# Side-chain swaps in a nanobody against MmcQ

The target is the MmcQ protein, or possibly one domain of it: MDLKNRLIAFAQTFNDVQIDHPFAKFPEYQVLRHRKSGKWFGLLMTVEKQKLGLEGTEMIGILDVKAAPEMVSIINQSRGYLPAYHMNKNHWLTALLDGSVSEKQLQSLLRDSYERTR

The starting binder is a 117-residue nanobody: QLQLVESGGGLVQAGGSLRLSCTASGSAEYMGWFRQGPGKEREFVAVIDVDTGSTYYVDSVKGRFTISRDNAKNTLYLQMNSLKSEDTAVYYCAAFEYTGRGVYQYWGKGTRVTVSS

Predicted complex (target, then binder):
Amino acid sequence: MDLKNRLIAFAQTFNDVQIDHPFAKFPEYQVLRHRKSGKWFGLLMTVEKQKLGLEGTEMIGILDVKAAPEMVSIINQSRGYLPAYHMNKNHWLTALLDGSVSEKQLQSLLRDSYERTR
Amino acid sequence: QLQLVESGGGLVQAGGSLRLSCTASGSAEYMGWFRQGPGKEREFVAVIDVDTGSTYYVDSVKGRFTISRDNAKNTLYLQMNSLKSEDTAVYYCAAFEYTGRGVYQYWGKGTRVTVSS
């Protein structure tokens, strides 16, 4: 099972989680949201590196999560992270799914996003 | 439970220097400095990725401030040079721990820096 699917499976261990595909032009993009409130807490995408400001034209998996503003300000500037792609850059961050960020860190971020969006 | 204690704040004239210290009871993935000026929101200043040693700064302090860490002493430093009046703030040491169950934030009580013109 690849990293993207392991992260989705991890998120499904949380309560009240729904997975949506709200992007018709990008059917593989997945939104993780609270079923009752409808709030989003995770967004999994595959994006060309060039659109992320990275060198190269190959596709790369990314995870967007909501985070505390203090965490966003720190982590946006760290290896394996970017200012949020697509989402609000003050409250969201983008993590690369290329191995530069450990699975433990990705799981921690995903859990944190889930808890802060309840 | 990670504990953080700052020291080194004080009154300094513009153009001067100060070195802040933060003694930590343990380690975390990221450690850094935030500051809160009078009537302002707390803002990011500098961070070090403890695993890689990589450092990052807010633009307004680049070239003037240097963050560093003594791993053996679990002590974080902020060397502040060419201080300006706008650097006047309470400076907070912070640490961010990934636990698998979330991202935990730890904060010191802060140390006051006053830069007089």

Residues are numbered sequentially along each chain, without an antibody numbering scheme. Every structure and every effect on binding described here is computed rather than measured.

The site lies mainly on two helical stretches of MmcQ. One carries Glu70, Met71, Ser73 and Ile74 and leads into a loop at Gln77 to Arg79. The other carries Gln105, Ser108, Leu109 and Asp112.

In the starting design, binder Tyr30, Phe34, Phe44, Val47 and Phe96 surround target Ile74, binder Arg42 forms a salt bridge with target Glu70, and binder Tyr56 rests on the target's loop. The binder's CDR3 loop, including Tyr98 and Val103, spans both helices. Each variant is built on the best design so far, the incumbent, and compared with it.

## Tyr56Trp and Gly102Lys

Introduce Tyr56Trp and Gly102Lys and what you get is a predicted decline in binding. In the incumbent, Tyr56 lies against target Gln77 and Ser78 and hydrogen-bonds to the Arg79 backbone, while Gly102 grazes target Ser108, Arg111 and Asp112. Both swaps add bulk that may crowd these spots, but the variant has no reliable pose to confirm it.

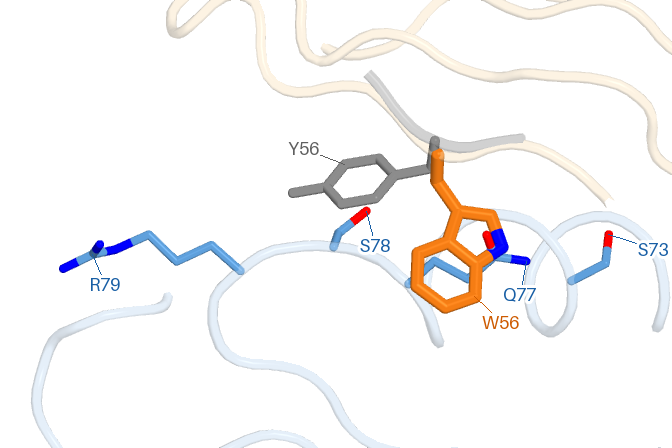
Tyr56Trp is overlaid on the incumbent's pose, with the old side chain gray, the new one orange, and target Ser73, Gln77, Ser78 and Arg79 blue. Only one of the repeated predictions is pictured each time, with dashes for its possible hydrogen bonds; some don't hold up in repeat predictions, and the text doesn't count them.

## Tyr56Thr and Val103Trp

In our computational screen, Tyr56Thr with Val103Trp is predicted to weaken binding. Threonine may fall short of the loop that Tyr56 reaches, and tryptophan may overfill Val103's place among target Met71, Ser108, Leu109 and Asp112. The new contacts are uncertain.

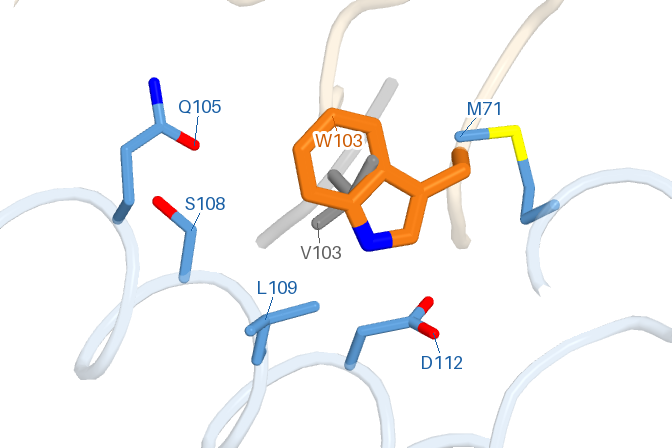
Val103Trp is shown with target Met71, Gln105, Ser108, Leu109 and Asp112.

## Tyr98His and Thr99Asp

Against the target, the variant with Tyr98His and Thr99Asp is expected to perform worse than the incumbent. Tyr98 contacts target Met71, Gln105 and Ser108, and the binder's backbone at Thr99 hydrogen-bonds to that serine. A smaller, more polar ring and a new charge may suit this partly greasy surface poorly, though the variant cannot be placed with confidence.

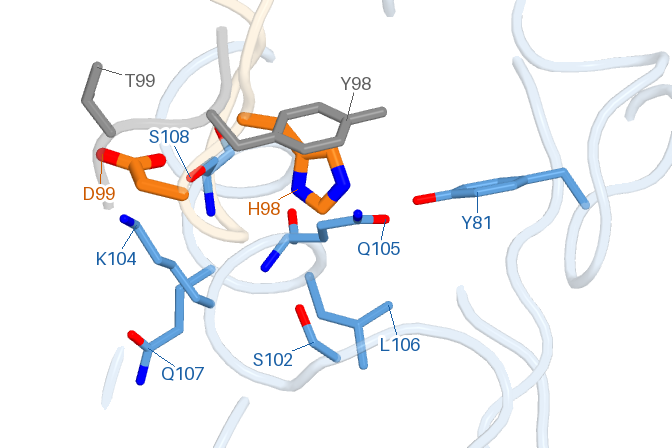
Tyr98His and Thr99Asp are overlaid on the incumbent's pose near target Lys104, Gln105 and Ser108.

## Gly100Leu

If the binder is given Gly100Leu, it is predicted to bind far better. Glycine offers only a backbone hydrogen bond to target Ser108, whereas leucine reaches target Phe10 and Gln107. The binder's backbone now bonds to target Ser108 through Gly102 and to target Asp112 through Val103. The likely benefit is more buried nonpolar surface and a better-seated loop. This variant becomes the incumbent.

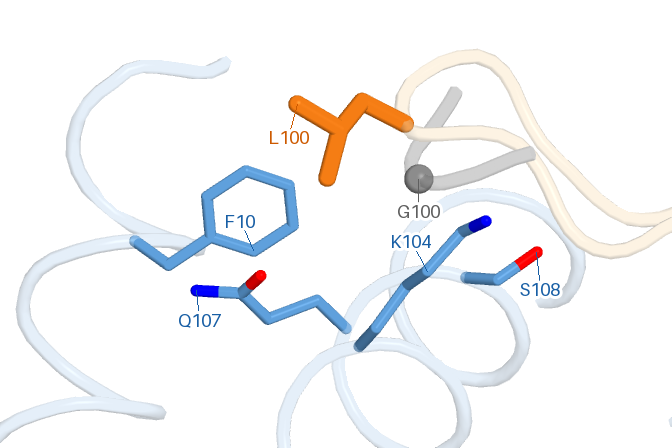
Gly100Leu is shown with target Phe10, Lys104, Gln107 and Ser108.

## Tyr30Met and Phe96Asp

Introduce Tyr30Met and Phe96Asp and predicted binding falls steeply. Both original rings touch target Ile74, and Phe96 also meets target Glu70 and Met71. No dependable pose emerges, but aspartate would put a negative charge beside a glutamate and two hydrophobic side chains, a plausible penalty. The methionine's share is unknown.

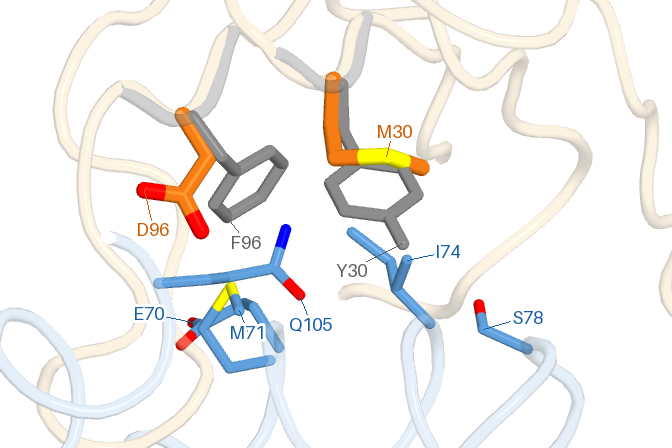
Tyr30Met and Phe96Asp are overlaid on the incumbent's pose near target Glu70, Met71 and Ile74.

## Asp51Asn

In our screen, Asp51Asn is predicted to leave binding about the same. Neither side chain keeps a steady hold on MmcQ, which probably explains why removing the charge matters little. The incumbent stays.

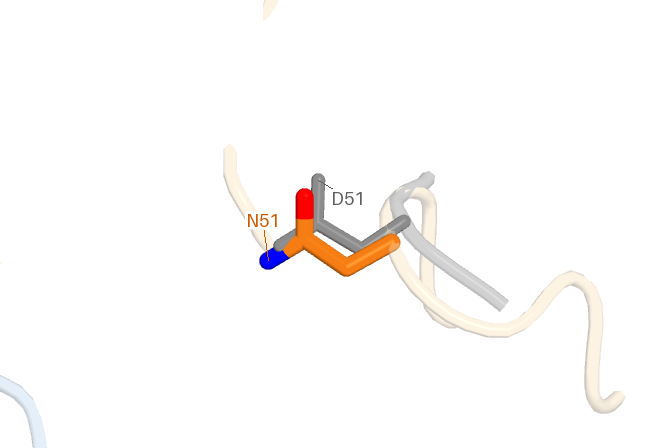
Asp51Asn is shown with no target residue close enough to draw.

## Thr99Val and Leu100Gly

The variant with Thr99Val and Leu100Gly is expected to perform far worse than the incumbent. Glycine removes the side chain that meets target Phe10 and Gln107, and the pose becomes uncertain. Since leucine alone brought a large gain, its loss is the likelier cause. Thr99 bonds to target Ser108 through its backbone, which valine could also do.

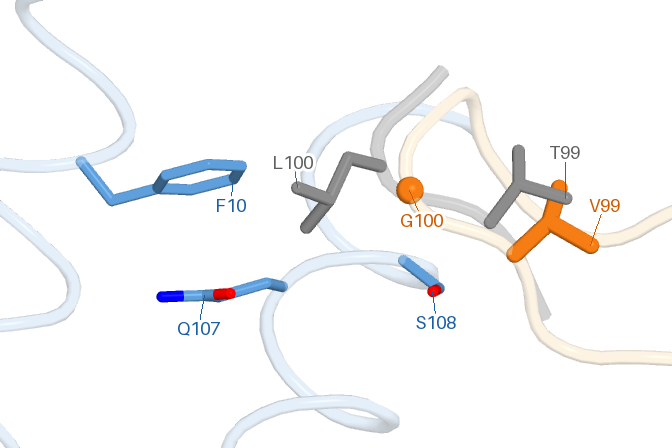
Thr99Val and Leu100Gly are shown with target Phe10, Gln107 and Ser108.

## Tyr56His and Tyr98Ser

Given Tyr56His and Tyr98Ser, the nanobody is predicted to bind worse. His56 touches target Gln77 and hydrogen-bonds to its backbone but loses Ser78. Where Tyr98 covers target Met71, Gln105, Ser108 and Leu109, serine reaches only Gln105.

Elsewhere, binder Leu100 leaves target Phe10, binder Val103 leaves target Leu109, and binder Glu29 loses its salt bridge to target Lys104. A new contact between binder Tyr30 and target Ile75 apparently cannot offset the thinner packing.

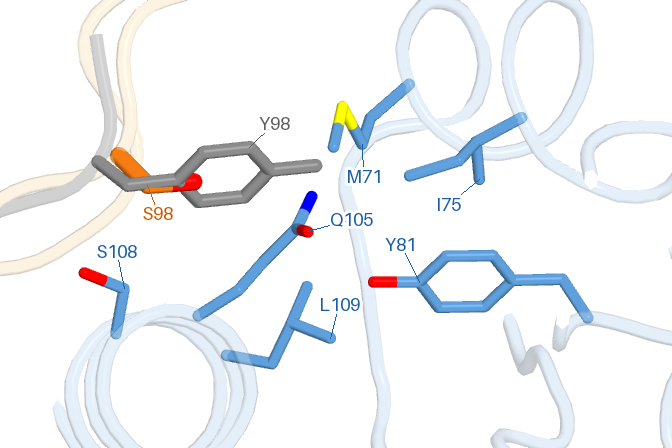
Tyr98Ser is shown with target Met71, Gln105, Ser108 and Leu109.

## Tyr98His and Gly102Gln

Introduce Tyr98His and Gly102Gln and you get a large decline in computed binding. Histidine shrinks the ring that bridges the helices, and glutamine adds a side chain where the binder's backbone bonds to target Ser108. Either could unseat the loop, and there is no trustworthy pose to tell which.

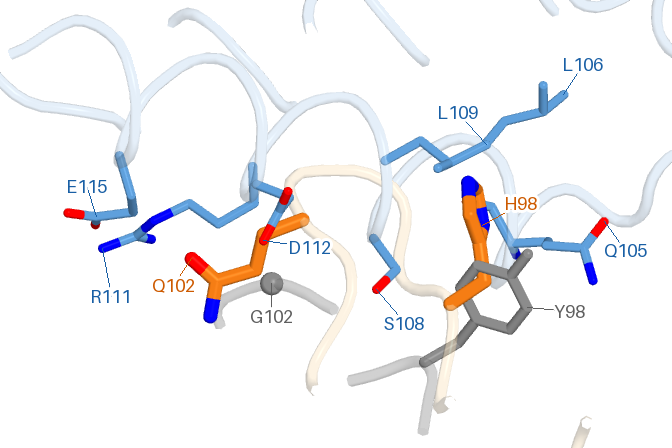
Tyr98His and Gly102Gln are overlaid on the incumbent's pose near target Gln105, Ser108, Arg111 and Asp112.

## Tyr98Arg and Val103Gly

Our screen predicts that Tyr98Arg with Val103Gly greatly weakens binding. Both original residues cover target Met71 and Leu109. The new arrangement is unresolved, but adding a charge while removing a nonpolar side chain probably leaves this hydrophobic patch poorly matched.

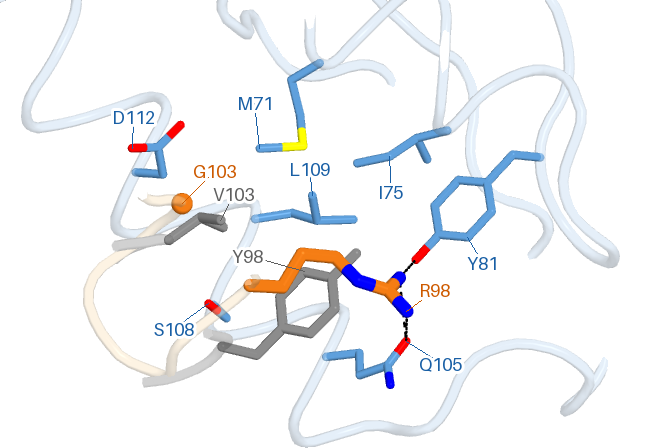
Tyr98Arg and Val103Gly are shown with target Met71, Gln105, Leu109 and Asp112.

## Val103Ala

Against the target, the Val103Ala variant is predicted to perform far worse than the incumbent. Valine nestles among target Met71, Ser108, Leu109 and Asp112, with a backbone hydrogen bond to the last. Alanine could make the same bond yet yields no convincing pose, suggesting that valine's two methyl groups provide important packing.

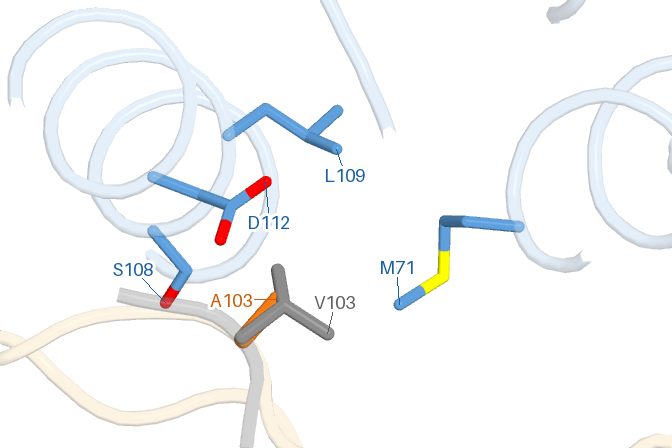
Val103Ala is shown with target Met71, Ser108, Leu109 and Asp112.

## Glu29Asp and Asp51Asn

If the binder is given Glu29Asp and Asp51Asn, it is expected to bind better. The shorter Asp29 gives up the salt bridge to target Lys104, neither new residue makes a steady contact, and binder Tyr30 gains a hydrogen bond to target Ser78.

Asp51Asn alone was neutral, which points to Glu29Asp or the combination, though the contacts do not clearly explain the gain. Both swaps join Leu100 in the incumbent.

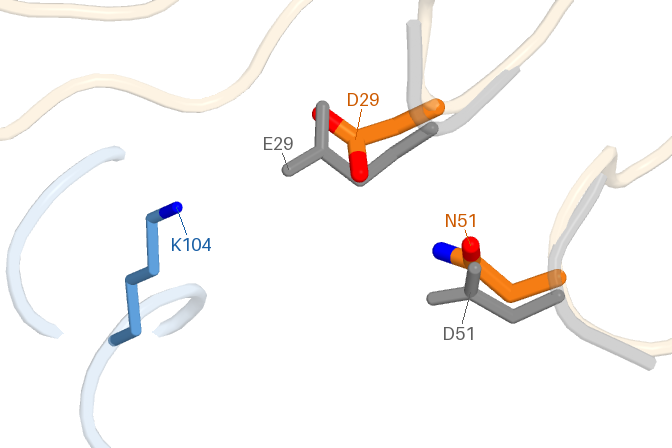
Glu29Asp and Asp51Asn are shown with target Lys104.

## Tyr98Gln and Gln105Met

Introduce Tyr98Gln and Gln105Met into the binder and predicted binding declines. Gln98 touches target Met71 and hydrogen-bonds to the target's own Gln105, but no longer reaches Ser108 or Leu109. Binder Met105 settles against target Ala68, which its predecessor only brushed. Binder Val103 also leaves target Leu109, and binder Tyr30 loses its bond to target Ser78. Uncovering the target's leucine may cost more than the new contacts return.

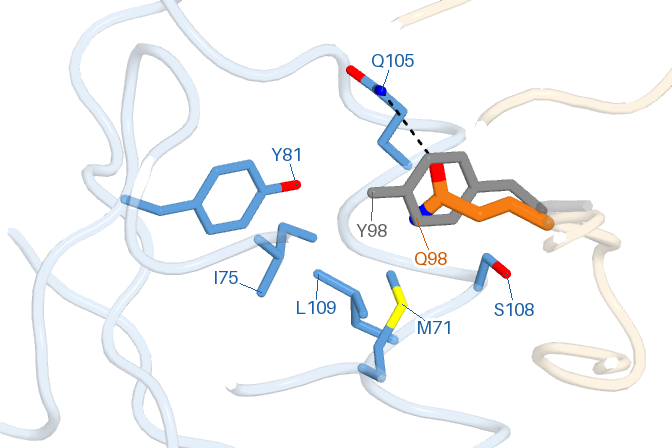
Tyr98Gln is shown with target Met71, Gln105, Ser108 and Leu109.

## Tyr98Asn and Gly102His

In our screen, Tyr98Asn with Gly102His is predicted to weaken binding sharply. Small, polar asparagine is unlikely to span target Met71 and Leu109 as tyrosine does, and histidine may obstruct the loop's close approach to target Ser108. Without a settled pose, both ideas remain conjecture.

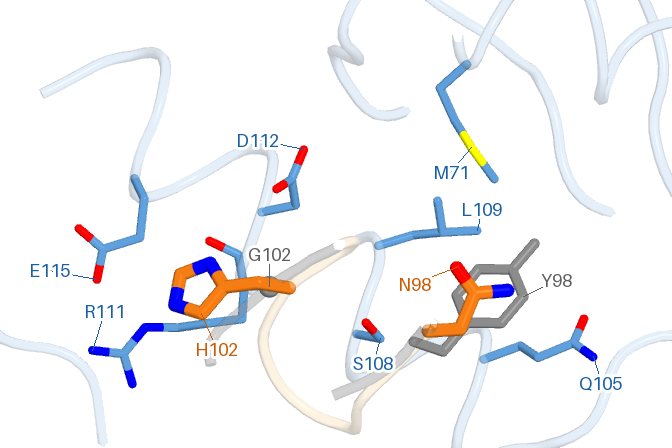
Tyr98Asn and Gly102His are overlaid on the incumbent's pose near target Met71, Ser108, Leu109 and Asp112.

## Tyr98Ile

The Tyr98Ile variant is expected to perform far worse than the incumbent. Isoleucine keeps target Met71 and Gln105 but misses Ser108 and Leu109. Binder Leu100 trades its packing on target Gln107 for a backbone bond to Arg111, binder Gly102 loses its bond to target Ser108, and binder Tyr30 switches its bond from target Ser78 to Gln105.

Hydrophobicity alone seems insufficient here. Isoleucine branches next to the backbone, and that shape may shift the loop.

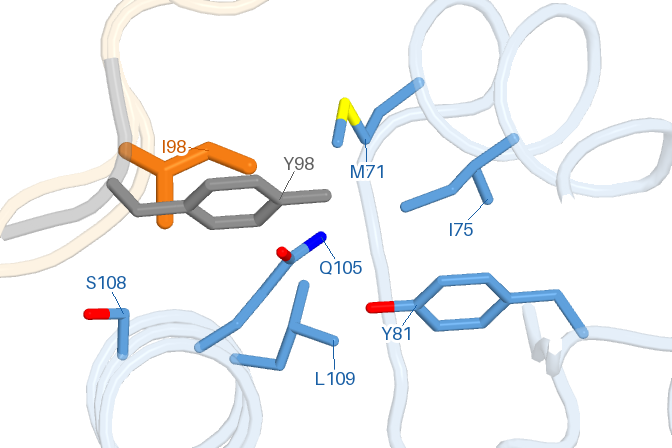
Tyr98Ile is shown with target Met71, Gln105, Ser108 and Leu109.

## Val47Met

Given Val47Met, the nanobody is predicted to bind far worse. Both side chains touch target Ile74, and binder Tyr30 loses its bond to target Ser78. So small a change hardly explains the drop, though the longer methionine may crowd the rings around target Ile74.

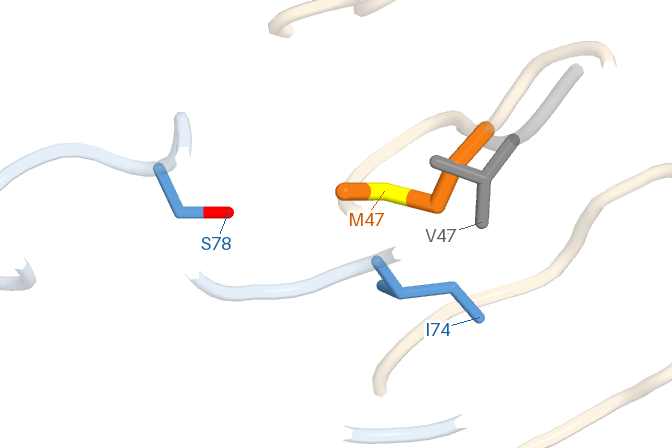
Val47Met is shown with target Ile74 and Ser78.

## Tyr30Pro

Introduce Tyr30Pro and what you get is a decline in modelled binding. Tyrosine lies on target Met71 and Ile74 and bonds to Ser78, while proline makes no lasting contact. Binder Tyr98 picks up target Ile75, but binder Tyr56 loses target Ser78. The missing ring probably leaves this helix less well covered.

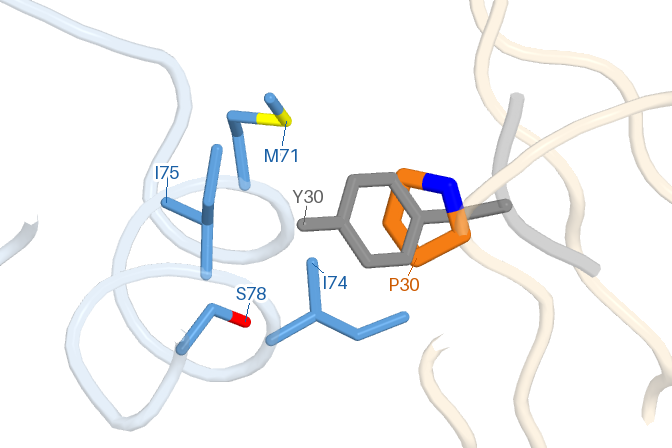
Tyr30Pro is shown with target Met71, Ile74, Ile75 and Ser78.

## Tyr98Leu and Thr99Val

In our computational screen, Tyr98Leu with Thr99Val is predicted to strengthen binding. Leu98 retains tyrosine's contacts with target Met71, Gln105, Ser108 and Leu109, and Val99 keeps the backbone bond to target Ser108. Binder Tyr30 gains target Ile75 and loses its bond to Ser78, so that bond appears dispensable.

Leucine branches farther from the backbone than isoleucine, which may let it fit, but neither swap is tested alone. Both enter the incumbent.

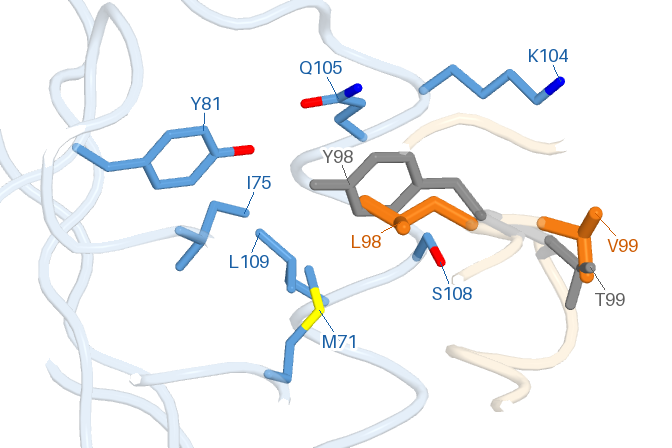
Tyr98Leu and Thr99Val are shown with target Met71, Gln105, Ser108 and Leu109.

## Val103Gly

Against the target, the Val103Gly variant is predicted to perform far worse than the incumbent. Glycine removes the side chain resting on target Met71 and Asp112, and the binder's placement becomes unreliable. As with alanine, lost packing is the likely cause, perhaps compounded by a more flexible loop.

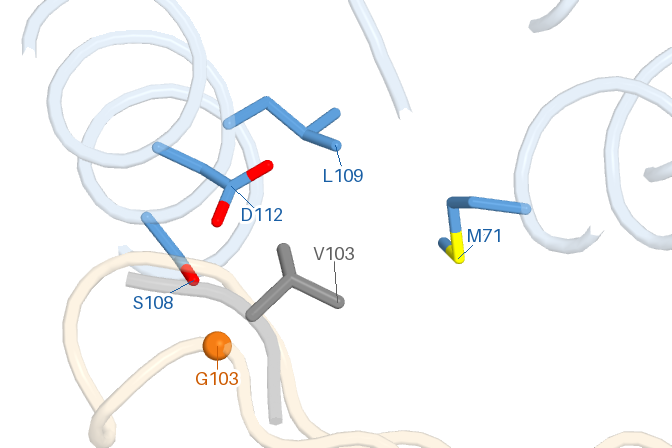
Val103Gly is overlaid on the incumbent's pose near target Met71, Ser108, Leu109 and Asp112.

## The top-ranked design

The best design carries Glu29Asp, Asp51Asn, Tyr98Leu, Thr99Val and Gly100Leu. Its predicted binding is far better than the start's, and its interface is modelled with confidence.

Its sequence is: QLQLVESGGGLVQAGGSLRLSCTASGSADYMGWFRQGPGKEREFVAVIDVNTGSTYYVDSVKGRFTISRDNAKNTLYLQMNSLKSEDTAVYYCAAFELVLRGVYQYWGKGTRVTVSS

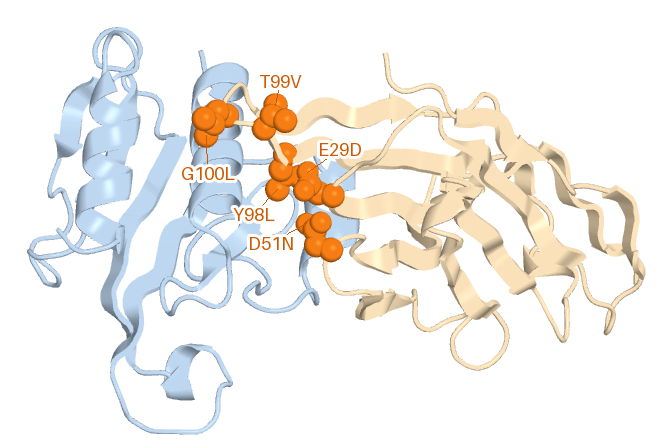
The whole final complex shows MmcQ in pale blue and the binder in pale orange, with side chains that differ from the start as orange spheres.

## What MmcQ wants from a binder

The predictions favor a snug hydrophobic cover over target Met71 and Ile74, supplied by aromatic rings at binder positions 30, 34, 44 and 96 and a compact valine at 47. Around it, binder Tyr56 holds the target's loop, while binder Arg42 and Trp107 meet target Glu70. Binder positions 34, 42, 44 and 107 are never varied, so their roles rest on modelled contacts alone.

Along the other helix, the predictions favor nonpolar side chains of particular shapes. Leucine at binder position 100 gives the clearest single gain, and valine at 103 far outranks alanine or glycine. Position 98 does best with a residue that reaches both target Met71 and Leu109, either tyrosine or leucine paired with binder Val99. Backbone hydrogen bonds from binder positions 99, 102 and 103 fasten the loop to target Ser108 and Asp112.

On the binder, the predictions argue against shrinking Val103 and against isoleucine at 98, methionine at 47 or proline at 30. With less certainty, because these swaps come in pairs, they also disfavor polar or charged replacements at 96 and 98, replacing Tyr56, tryptophan at 103, and bulky side chains in place of Gly102.